Q: The target is a histidine-phosphotransfer (HPt) domain from Neocallimastigaceae, and the starting design is a 93-residue minibinder.

Target: MNADIIDMSIFGQILEMDEDENDRSFSRDLIINYYQQAIETFQKMDIALASSDLPSLSNLGHFLKGSSSSLGIVKVRQICEQIQHIGNLKEGNGTGEISPADALSRLPILVDGAKRTFIEAKDYLNSFYHIQM

Starting design: IRRLRRRLRRLRRRVRRKYRRPPRRPRRPPGTPDPVPRLRRLLRFIRVLELILEWLDDFDRQVDDDDPPPSPTTRRLLRRVERKIDSIARLVA

The two are predicted to dock like this:
Amino acid sequence: MNADIIDMSIFGQILEMDEDENDRSFSRDLIINYYQQAIETFQKMDIALASSDLPSLSNLGHFLKGSSSSLGIVKVRQICEQIQHIGNLKEGNGTGEISPADALSRLPILVDGAKRTFIEAKDYLNSFYHIQM
Amino acid sequence: IRRLRRRLRRLRRRVRRKYRRPPRRPRRPPGTPDPVPRLRRLLRFIRVLELILEWLDDFDRQVDDDDPPPSPTTRRLLRRVERKIDSIARLVA
């Protein structure tokens, strides 16, 4: 269950950097910073969708893929990888080529999916850290 | 951010040199802990800190903002990162 949301082989390394299980202020502040950056990134993705700005969508996907990967946030990383490739006019796996019209039809669904999986991860992590936000 | 990344790179080299240095003469008191697991742990911490600083720096570039002030959450995180770097540096001094 939580392995589908959080990869503990990655996130566990971050938890090791906390002082102890009773002082997780380091990993907690890292996660709160990630929430803010993800929310800002999604807002920029919405702007890029409205202006059909495929290069910006690819760059924003690449950024959020990287931060999510570093924290072990599995589903957000997976969808942002697809956003990166499709914004670069490739299939979601990075191979082949697709038209700009095809990319623009698929990207709103992927951005919505990334937002939903981000909320799933945020709810899990908020419960873990006892955060109300 | 760039100064902390540079400092962290130098710290990684110090850790590798200190814990890879061959003994000048064979002297290992009985019961002395093996330094390899501590070395691996310190290098892992350094790598995590490098990744954090890298994606914070990348976020600056992705939002096409000319030198924005860091958010309160970013400032707090950077202070925590700096304190961890200081702690590791003391362990290797």

How does the binder sit?

A: All structures and binding effects here are computed, and no binder has been made or tested. The binder's second helix lays F45, V48, L49, I52, W55 and F59 along a surface running from target M17 through F26 and L30 to F63. Its third helix adds L77 and hydrogen bonds to target N33 and Q36. Binder R44, R80 and K84 form salt bridges with target E16, D29 and E19, respectively.

Q: What happens with F59->T and K84->R? F59 rests against target Q37, E40 and F63, while K84 reaches target E19, F26 and the M17 backbone.

A: Predicted binding is reduced, so the starting design remains the current lead. T59 hydrogen-bonds to target Q37 but loses E40, and R84 only grazes target E16 and M17. Either the smaller side chain at 59 or the lost salt bridge could be responsible.

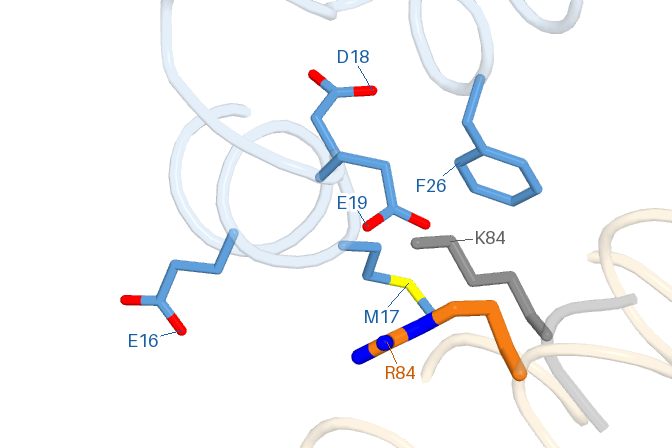
K84->R near target E16, M17, E19 and F26, with the old side chain gray, the new one orange and target residues blue. In every panel, a dashed line is a polar contact in that particular model; the discussion ignores those that don't recur across predictions.

Q: And F59->M with L77->Y, where L77 lies against target L30 and N33?

A: This mutant is far less likely to bind, by the model, and is dropped. No reliable placement emerges, so contacts cannot explain the result. Tyrosine may be too bulky at 77, but that is a guess.

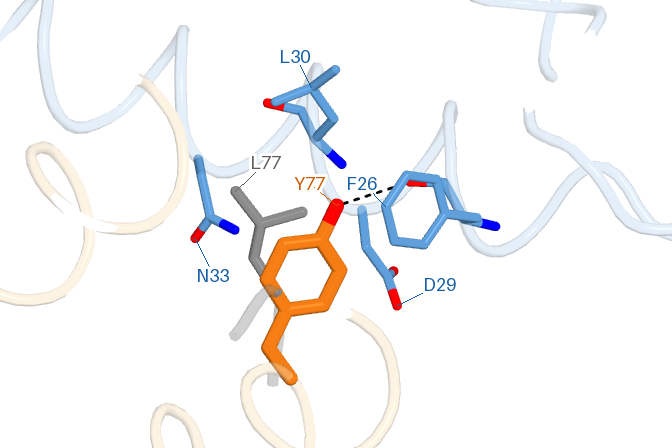
L77->Y with target F26, D29, L30 and N33.

Q: F45 leans on target E16 and M17. What does F45->Q do?

A: It is expected to enhance affinity, and the mutant becomes the current lead. Q45 stays against target M17 and hydrogen-bonds to the E16 backbone, as binder R41 now does too. An amide probably suits this partly polar spot better than a ring that cannot donate a hydrogen bond.

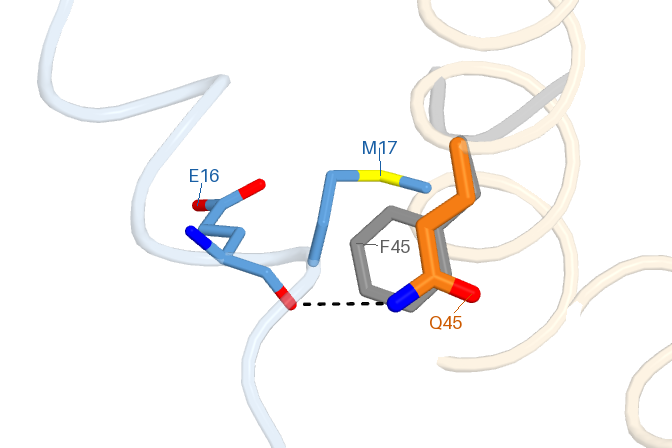
F45->Q beside target E16 and M17.

Q: What about F59->I with R76->V? In the starting design, R76 pairs with target D29.

A: The calculation disfavors them, and neither is kept. I59 holds target Q37 and F63 but not E40, and V76 cannot form the salt bridge. Shorter reach at 59 may matter, as with threonine, though the lost charge could too.

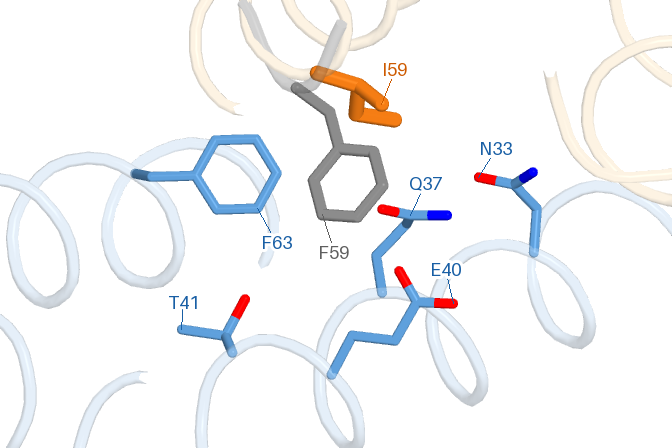
F59->I among target Q37, E40 and F63.

Q: V48 touches target M17. How does V48->Q fare?

A: The mutant is expected to be a weaker binder and is set aside. Q48 hydrogen-bonds to target Q13 instead of contacting M17, and binder R41 loses its backbone bond. Nonpolar contact with the methionine seems worth more than the new polar link.

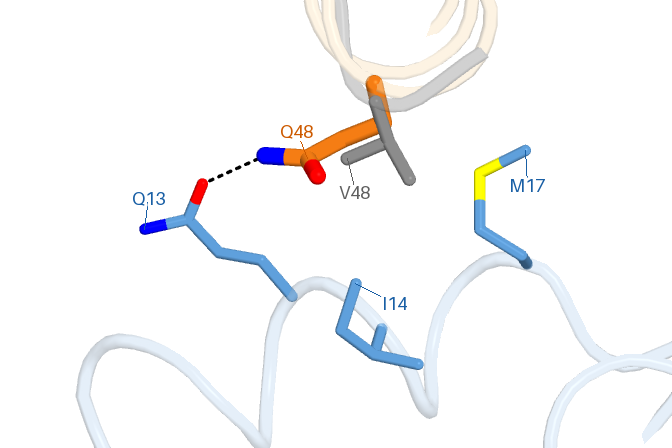
V48->Q near target Q13, I14 and M17.

Q: Consider Q45->S and R80->W. Q45 bonds to the target E16 backbone, and R80 engages target S25, F26 and D29.

A: Predicted binding is sharply reduced, leaving the current lead in place. S45 still touches target M17 but loses the backbone bond. W80 lies against target S25 and F26, with a hydrogen bond to D29 replacing the salt bridge. Serine may be too short or tryptophan too large.

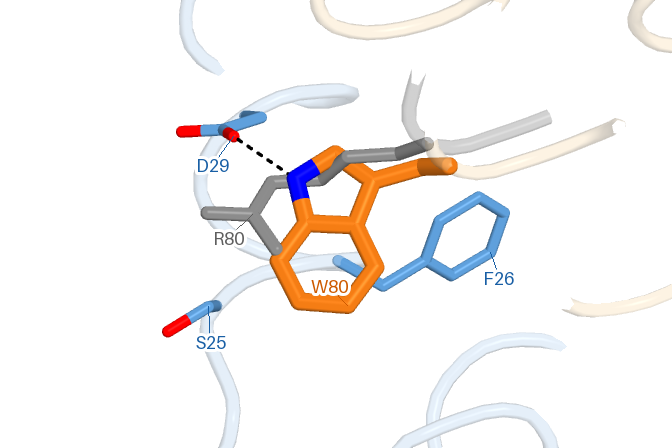
R80->W beside target S25, F26 and D29.

Q: Q62 now touches target F63, and T73 hydrogen-bonds to target N33 and Q36. What comes of Q62->V with T73->S?

A: Predicted binding is improved, and both substitutions join Q45 in the current lead. S73 preserves the hydrogen bonds, while V62 settles against target N59. Binder V63 gains contact with target E40 and a backbone hydrogen bond to target K44, and binder V48 reaches target I14. The helix end may sit more snugly, although neither substitution can be credited alone.

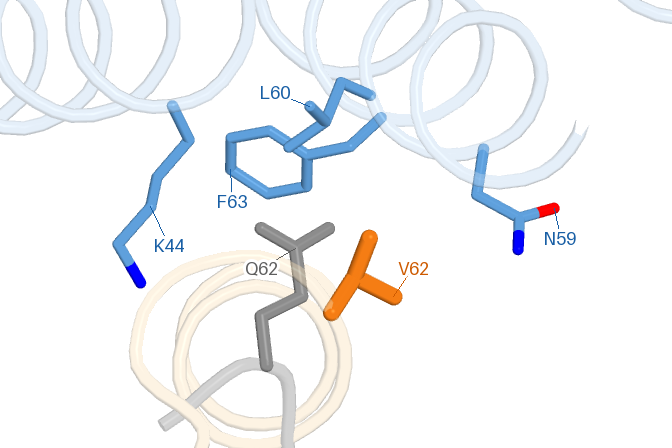
Q62->V near target K44, N59, L60 and F63.

Q: How about R80->K and V81->H? R80 still meets target S25, F26 and D29, near the like-charged R28, and V81 just brushes target F26.

A: The pair is strongly disfavored by the calculation and is discarded. K80 retains the bonds to target S25 and D29, and H81 remains peripheral. Binder V48 and W55 lose target I14 and L71, respectively, but the contacts do not explain so large a drop.

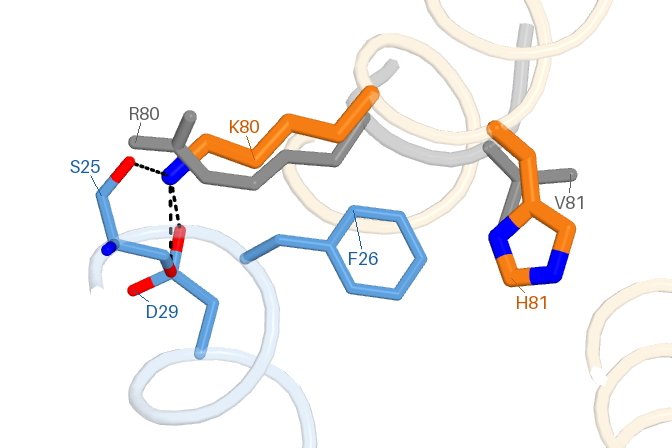
R80->K and V81->H by target S25, F26 and D29.

Q: What if R80->L accompanies D64->N, where D64 sits close to the similarly charged target E40?

A: Predicted binding is essentially unchanged, and the current lead stands. N64 makes no lasting contact, and L80 keeps only target F26. Relief of charge repulsion might offset the lost bonds; in this combination, at least, the salt bridge from position 80 is dispensable.

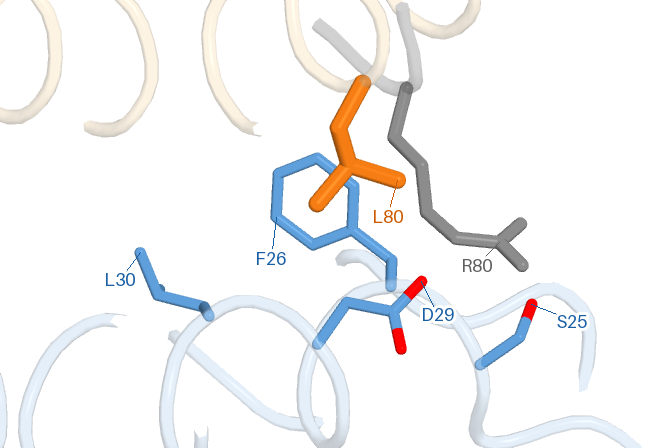
R80->L with target S25, F26, D29 and L30.

Q: Does V81->W alter anything, given V81's slight contact with target F26?

A: Little change in affinity is expected, and it is not adopted. Even tryptophan only skims target F26, suggesting that this position offers little target surface to cover.

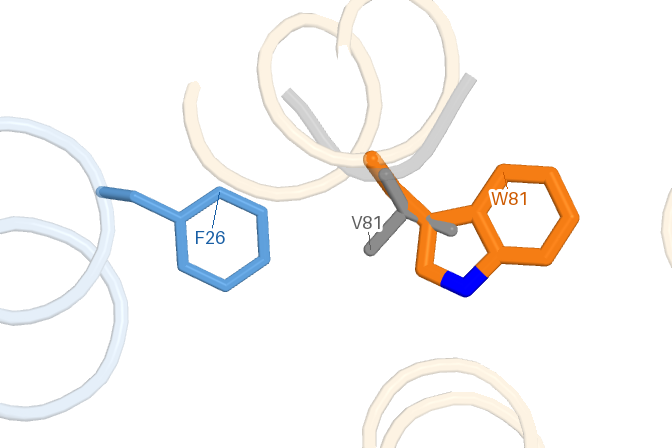
V81->W near target F26.

Q: L49 contacts target M17 and F26, and L77 contacts target L30 and N33. What of L49->F with L77->I?

A: This is expected to be a much weaker binder, so both leucines stay. F49 keeps the same partners and I77 adds target F26 and D29, yet binder Q45 loses its backbone bond and V48 loses target I14. The larger ring or isoleucine's branching near the backbone may disturb the fit.

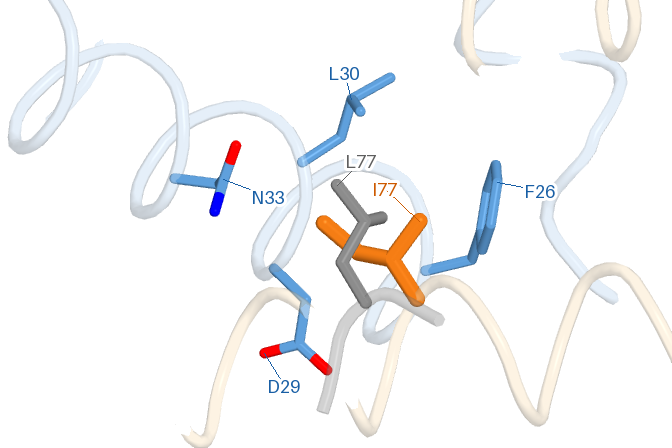
L77->I among target F26, D29, L30 and N33.

Q: R41 has no persistent target contact in the current lead. What does R41->Y bring?

A: By the model, the mutant is about as likely to bind, and it is not retained. Y41 hardly reaches target E16, so it probably lies too far out to contribute.

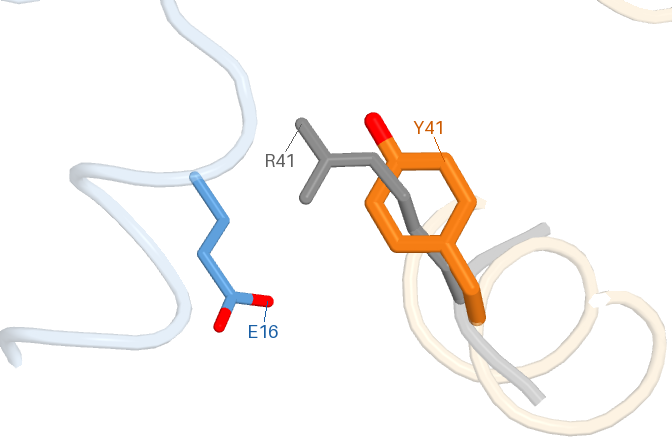
R41->Y near target E16.

Q: And R41->M with L51->F, where L51 grazes target S70?

A: The calculation has no clear preference, so the current lead is kept. M41 stays off the target. F51 lies against target S67 and S70, but these small polar residues presumably offer a ring little reward.

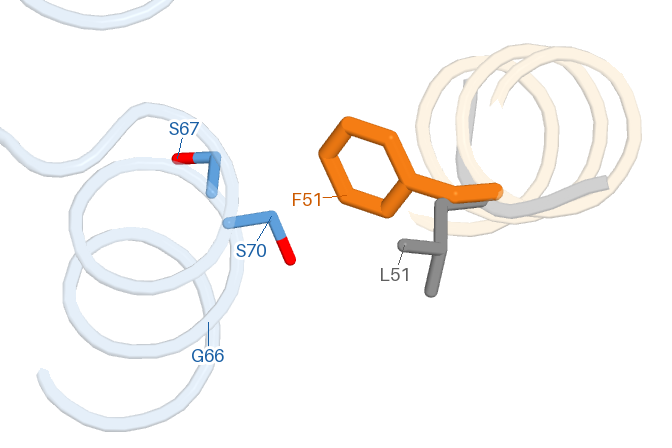
L51->F beside target G66, S67 and S70.

Q: W55 touches target L30, Y34, Q37, S67 and L71. What follows from W55->I?

A: The substitution is favored by the calculation and enters the current lead. I55 nestles against target F63 and S67, while binder S73 and K84 gain packing with target N33 and F26, respectively. A compact hydrophobic side chain may let the helices seat better, despite giving up most of tryptophan's partners.

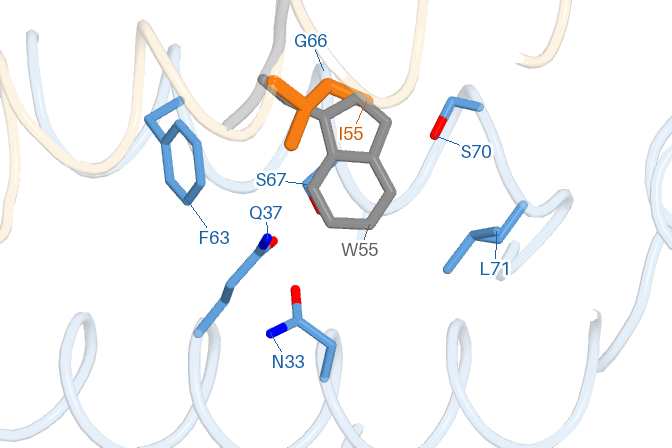
W55->I amid target Q37, F63, S67 and L71.

Q: Binder D34 sits in a loop, clear of the target. What does D34->P do?

A: Predicted binding stays about level, and the substitution is left out. P34 is also clear of the target, so any stiffening of the loop apparently matters little.

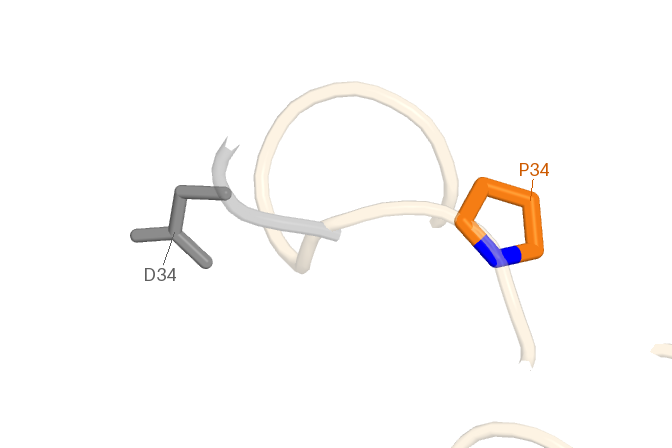
D34->P, with the old binder overlaid on the new pose and no target residue close enough to draw.

Q: What about I1->M with L56->Q? I1 has no stable target contact, and L56 lightly touches target N33 and Q37.

A: Together they are expected to reduce affinity greatly, and neither is carried forward. The binder adopts a different pose, with M1 against target N33 and Q56 hydrogen-bonded to target Q37. L56 may help hold the hydrophobic face together, though its role is not isolated.

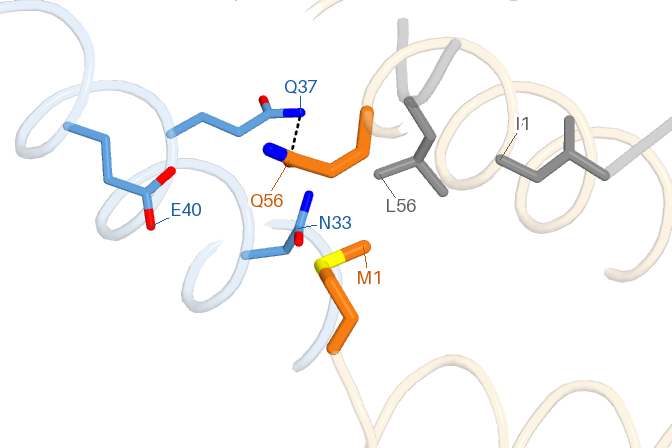
L56->Q and I1->M with target N33, Q37 and E40.

Q: Which design is best overall?

A: The one carrying F45->Q, W55->I, Q62->V and T73->S. Its modelled interface is well defined, and its predicted binding is greatly improved over the start.

Final design: IRRLRRRLRRLRRRVRRKYRRPPRRPRRPPGTPDPVPRLRRLLRQIRVLELILEILDDFDRVVDDDDPPPSPSTRRLLRRVERKIDSIARLVA

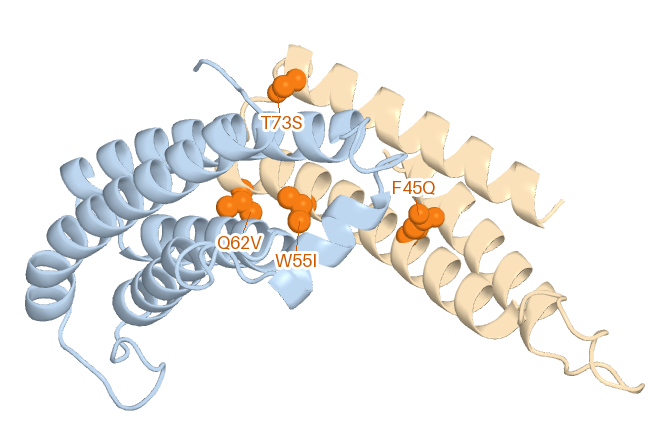
The final complex, with the target pale blue, the binder pale orange and side chains that differ from the start as orange spheres.

Q: What does this target want from a binder?

A: The predictions favor a hydrophobic strip of mostly moderate-sized side chains: binder V48, L49, I52 and L77 over target M17, F26 and L30, then I55 and F59 against target F63, with V62 and V63 by target L60.

Around that strip, the favored design uses polar groups: Q45 for the target E16 backbone, and the hydroxyls of S73 and T74 for target N33. Binder R44, R80, K84 and D65 pair with target E16, D29, E19 and K44, respectively, though not every bridge need be essential.

The calculation argues against glutamine at binder position 48 and prefers isoleucine to tryptophan at 55. It also suggests caution in replacing L49, L56, F59 or L77, although those losses all come from paired substitutions. Aromatic bulk at 41, 51 or 81 brings no predicted gain.